An arginine stands among the tyrosines on a beta-sheet face of LptC, the periplasmic protein of the LPS export ABC transporter from Flavobacteriales. Our starting design, a 92-residue minibinder, lays its own strands across that face. Every structure and binding verdict here comes from computation, with nothing measured at the bench.

The target: MNRPTHFLNFVAALILLLSLSCKENFAQLKTINQFDALPIGEADTIRVVYTEFAKTIAVLTAPKNIDYTNQPFPYSEFPNGVQVVLYDEYSKETHVKADYGIMYSKTSVVDLRGNVSITTPEGAVLNTSQLYWDINKEWVFTQEYFTFKNEDYDIAAYILDASRSFDKITTGPLVGNVLVEEE

The starting binder: MKIYQDKITVDGEEFYVVAVVDKEKIRVLVFTEEGEPVLVPVLPYPAKLEEGKPIPARYRFLETDYSPEKKEKIKKEALKFAKKVLKIVLAQ

Here is the predicted structure of the unmutated complex.
Amino acid sequence: MNRPTHFLNFVAALILLLSLSCKENFAQLKTINQFDALPIGEADTIRVVYTEFAKTIAVLTAPKNIDYTNQPFPYSEFPNGVQVVLYDEYSKETHVKADYGIMYSKTSVVDLRGNVSITTPEGAVLNTSQLYWDINKEWVFTQEYFTFKNEDYDIAAYILDASRSFDKITTGPLVGNVLVEEE
Amino acid sequence: MKIYQDKITVDGEEFYVVAVVDKEKIRVLVFTEEGEPVLVPVLPYPAKLEEGKPIPARYRFLETDYSPEKKEKIKKEALKFAKKVLKIVLAQ
């Protein structure tokens, strides 16, 4: 009973991989494999402390992490919520939280979703349904509706680009549904 | 929520396309090979998945050094990937 694997490579070269179809089948097979790839693992009750020069700079907590760092563009998920406390050079805290997160480990870009909030030590509060955060560039941005409030501003808009400290803020046109003013 | 990805090449440069799919939306991001974000969806109003056809989404370029022709090619590849992902999602 012969199943010659080298002849199956020849015959698979004749069949050229599974179906007698055109190159659409090869592209579909490649896509299916990428979409169905399993994670490396899961972890529960996550607490990660980030340090620089023996100082804590961030603490991340989450109920669950799913590790997809085996993907060509590696990432991990926080499907049941995520919280990050960031410490500035004076040990003051910025609190970040969301119902769901995707961390793209190649670039330190995080995609936060669901009841997203950032609270700075100066009392500024950003709220949105979705926020991209580039941790290394200290840049937050979204194309979704957001509210931002501090001592000087109480605004709402679509489209935000801001530094993490909110000392530089660029928005799209302000949305008037939040105010009772008429103009 | 489901995440799909692929690799594209535009004018000899490789990019990652990453689709994040929830109940109502497919959002596609594009990153350089080094991981710099290039393209993000712009949603001045929520894009929806319509049965049988996608609602057009707008995209914002974050990298300003690309020619308009290259930006258009990158956007076309992102939309092509979104349509592929939509077919897979609807088949499930």

Each mutant is built on the running best and compared with it. The first carries D6->H, in the binder's first strand, where the aspartate has no steady contact with the target. What follows for predicted binding is no net effect. The histidine only grazes the target's F35, and the starting design stays.

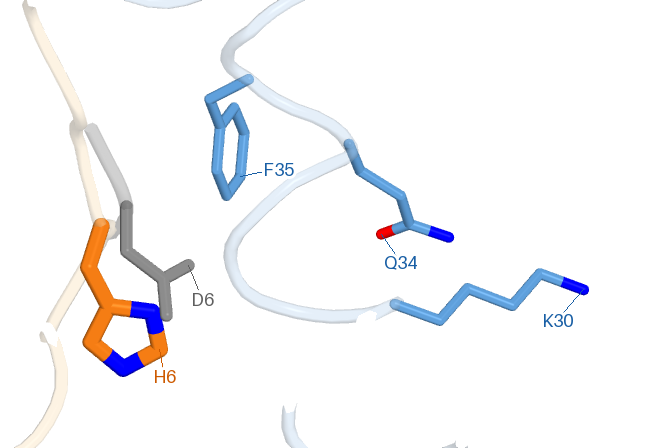
D6->H near the target's K30, Q34 and F35, with the old side chain in gray, the new one in orange and target residues in blue. Each close-up shows one of several predicted models, with close polar atoms joined by dashes; a bond that most other predictions lack is treated as absent in the text.

E34->R reverses the charge of a loop residue that just brushes the target's K106. This mutant is expected to keep the affinity of the running best. The arginine makes the same faint contact, so charge probably matters little here, and E34 stays.

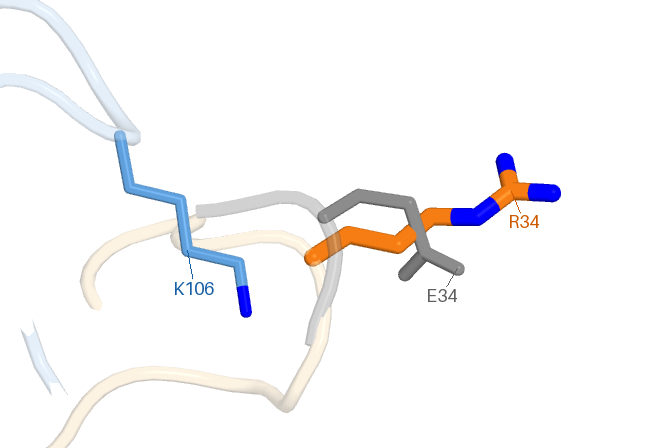
E34->R beside the target's K106.

P41->M replaces a fourth-strand proline in marginal contact with the target's Y132 and Q143. If it goes ahead, the running best is predicted to be outperformed by a wide margin, so M41 is carried forward.

The methionine itself finds no steady partner on the target. Elsewhere, though, the binder's R27 now rests against the target's Q130, and the binder's R60 gains hydrogen bonds to the target's Q143 and T142 backbone. Proline restricts the backbone and lacks an amide hydrogen, so removing it may let the surrounding strands settle into a better fit.

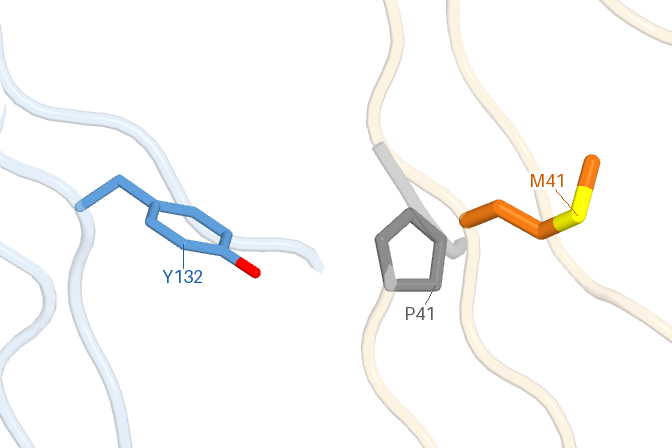
P41->M with the target's Y132.

V20->R and R60->L come together. V20, in the second strand, sits against the target's I102 and R113. R60, in the fifth, adds to those hydrogen bonds by leaning on the target's I159 and forming a salt bridge with its D161. The predicted consequence is impaired binding, and both mutations are dropped.

R20 reaches the target's Y100 and pairs with its D111, but brings positive charge close to its R113. L60 touches the target's Q143 and I159 without the arginine's polar bonds. New backbone hydrogen bonds to that Q143 apparently fail to compensate, and either mutation could be responsible.

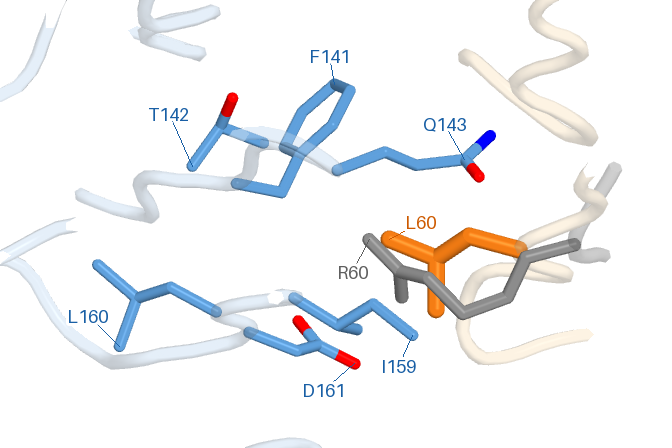
R60->L among the target's F141, T142, Q143, I159, L160 and D161.

V42->H alters a fourth-strand valine lying against the target's Q143. The mutant's computed affinity stays level with the running best. Histidine lies against the same glutamine, which suggests that either side chain can do this job. V42 remains.

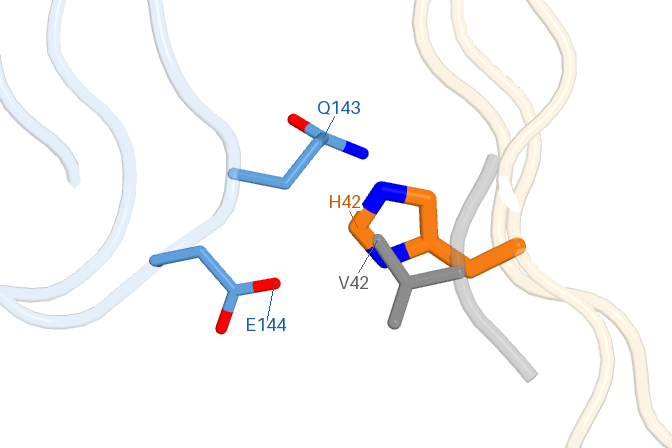
V42->H beside the target's Q143 and E144.

L29->F enlarges a third-strand leucine nestled against the target's Y132 and F141. With this change, the running best remains the better binder in the prediction. The phenylalanine keeps both partners and adds the target's V109, but the binder's P37 loses its own contact with V109, and its R60 loses the hydrogen bond to the target's Q143. The ring seems to make room at its neighbors' expense.

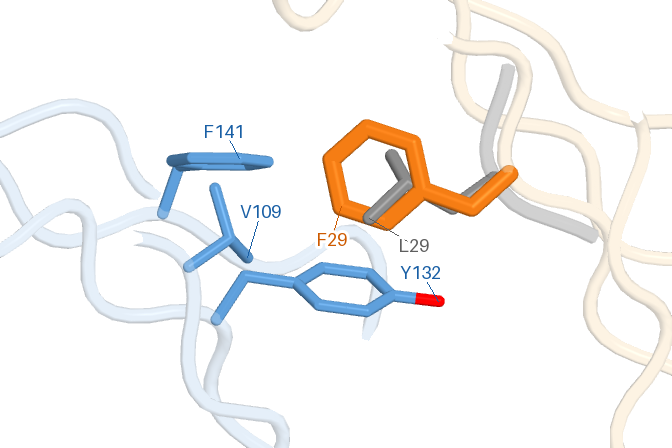
L29->F against the target's V109, Y132 and F141.

The binder is next changed by R27->H, also in the third strand. The arginine touches the target's Q130 and forms a salt bridge with its E144, while sitting close to its positively charged R113. What follows is an enhancement of predicted binding, and H27 joins M41 in the running best.

Histidine keeps the Q130 contact, rests against R113, and hydrogen bonds to both R113 and E144. Mostly neutral and able to donate and accept hydrogen bonds, it probably suits a spot between opposite charges better than arginine, which attracts one and repels the other.

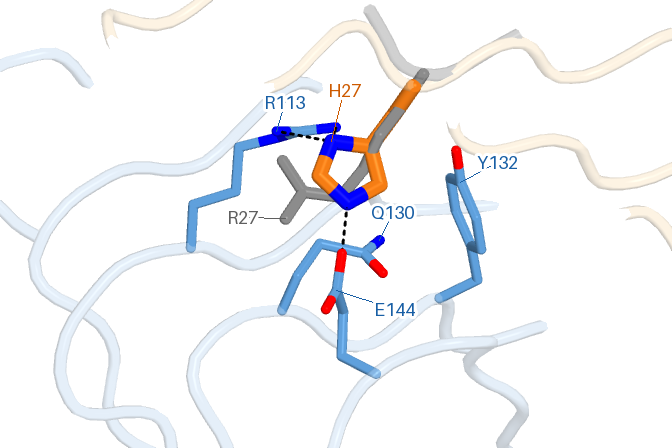
R27->H among the target's R113, Q130, Y132 and E144.

E14->D shortens a second-strand glutamate with no lasting target contact. The mutant is predicted to hold the same affinity as the running best. Aspartate keeps the charge and is just as uninvolved at the interface, so E14 stays.

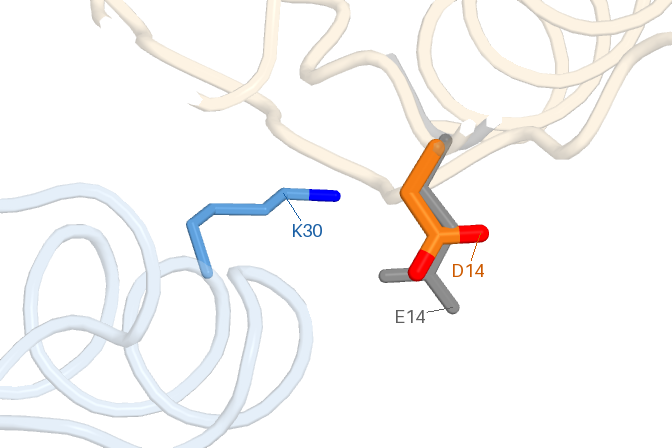
E14->D with the target's K30.

L29->F returns, now with H27 nearby, and the leucine it replaces still lies against the target's Y132 and F141. If it goes ahead, the running best is again expected to be the stronger binder, so L29 stays. As before, the ring picks up the target's V109 while the binder's P37 loses it, and this time P37 also parts from the target's F141. Other contacts shift too, but the repeated loss at P37 supports crowding as the cause.

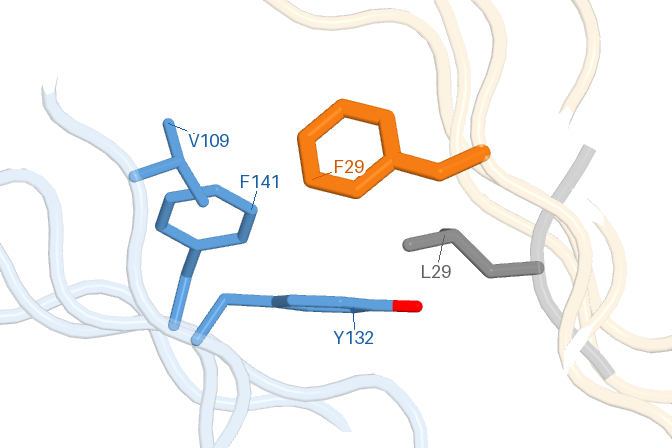
L29->F with the target's V109, Y132 and F141.

M1->D changes the binder's N-terminal residue, which lies across the target's Y100 and R113. The modelled result is no net change in binding. Aspartate only skims the target's E77 and Y100, so the methionine's packing appears dispensable, though M1 is retained.

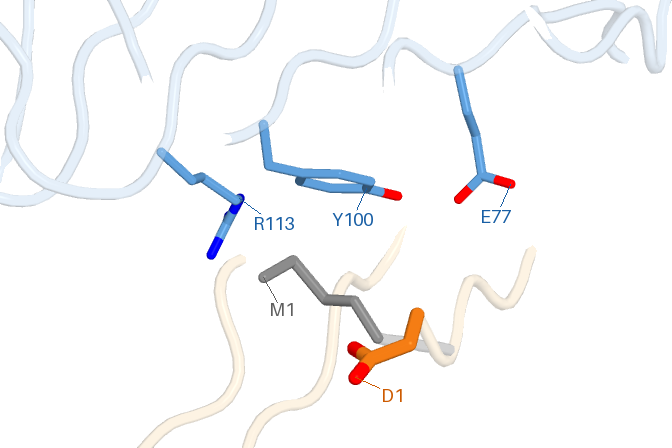
M1->D near the target's E77, Y100 and R113.

V40->M and L62->M are made as a pair. V40, in the fourth strand, touches the target's Y132, F141 and Q143, while L62 meets that same F141 from a loop. The double mutant is expected to keep the affinity of the running best. The methionines preserve those contacts, and M40 adds the target's T142. Flexible hydrophobic chains seem to fit here without offering an advantage, and neither is carried forward.

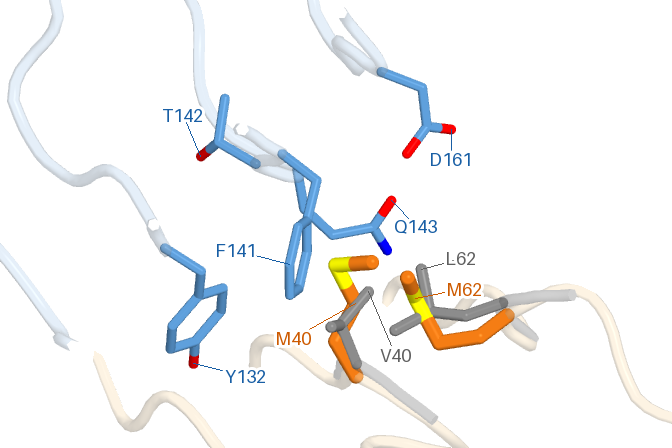
V40->M and L62->M with the target's Y132, F141, T142, Q143 and D161.

K7->I, in the first strand, comes with K53->E, in a loop. Neither lysine has a steady target contact. With both in place, the running best is outperformed in predicted binding, and the pair is kept.

Neither new residue holds a contact with the target, so the contacts do not explain the gain. Isoleucine's preference for strands or the binder's more negative charge might contribute, but the two mutations cannot be separated.

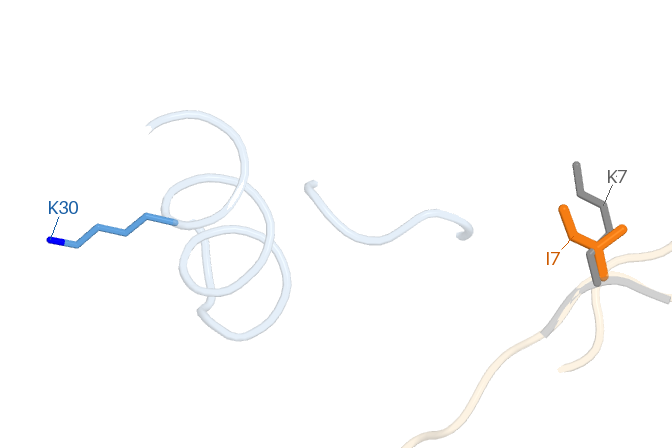
K7->I with the target's K30.

The binder is changed by R58->Y in the fifth strand. The arginine forms backbone-mediated hydrogen bonds with the target's Q143 and a salt bridge with its E144. In the prediction, binding comes out about the same. Tyrosine gives up those bonds and merely grazes Q143, perhaps at little cost because water competes well for such polar partners. R58 stays.

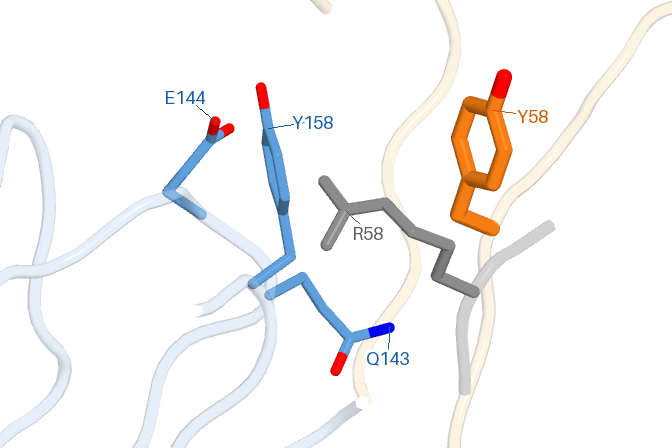
R58->Y near the target's Q143, E144 and Y158.

V20->I adds one carbon to the second-strand valine resting on the target's I102 and R113. This mutant is predicted to lose affinity, and it is set aside. Isoleucine has the same partners, so the contacts offer no clear explanation. Limited space is a plausible one, and it would also fit the earlier mutant containing V20->R.

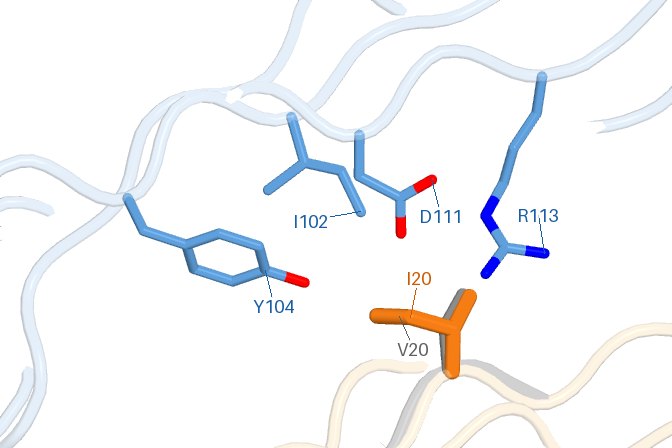
V20->I, with the old binder laid onto the new pose, among the target's I102, Y104, D111 and R113.

K25->Q and L29->R both fall in the third strand. K25 lies against the target's E144 and forms a salt bridge with it, while L29 sits on the target's Y132 and F141. If these go ahead, the running best is predicted to be the better binder by far, and neither is kept.

Q25 hardly reaches E144, and the binder's H27 loses its hydrogen bond to that glutamate too. R29 still touches both aromatic rings, but puts a charge where leucine offered only hydrocarbon. The loosened hold on E144, the cost of burying a charge, or both could account for the drop.

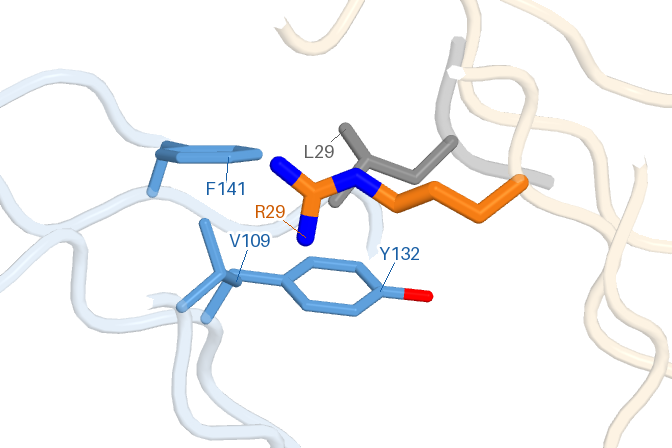
L29->R against the target's V109, Y132 and F141.

The best design overall carries K7->I, R27->H, P41->M and K53->E. It is predicted to bind far better than the start, and its interface is modelled with confidence.

Its sequence: MKIYQDIITVDGEEFYVVAVVDKEKIHVLVFTEEGEPVLVMVLPYPAKLEEGEPIPARYRFLETDYSPEKKEKIKKEALKFAKKVLKIVLAQ

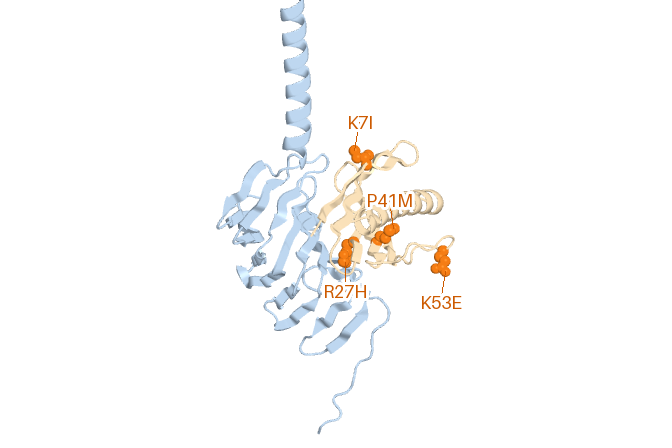
The final complex, with the target in pale blue, the binder in pale orange and the side chains that differ from the start as orange spheres.

For this face of LptC, the predictions favor a sheet with closely fitted hydrophobic side chains. The binder's Y16, V18 and F31 gather around the target's F73, and its I3 covers the target's Y75 and I102, although none of these was varied. Size appears to matter at binder positions 20 and 29: valine does best against the target's I102 and R113, and leucine against its Y132 and F141. Positions 1, 40, 42, 58 and 62 tolerate the replacements tried.

On the polar side, the predictions favor histidine at binder position 27, bridging the target's R113 and E144, and methionine over proline at 41, probably for the backbone's sake. The binder's K25 and R60 are worth keeping opposite the target's E144 and D161, though each was replaced only alongside another mutation. The things to avoid are extra bulk at 20 or 29 and, more tentatively, a charge against the target's aromatic patch or a positive side chain crowding its R113.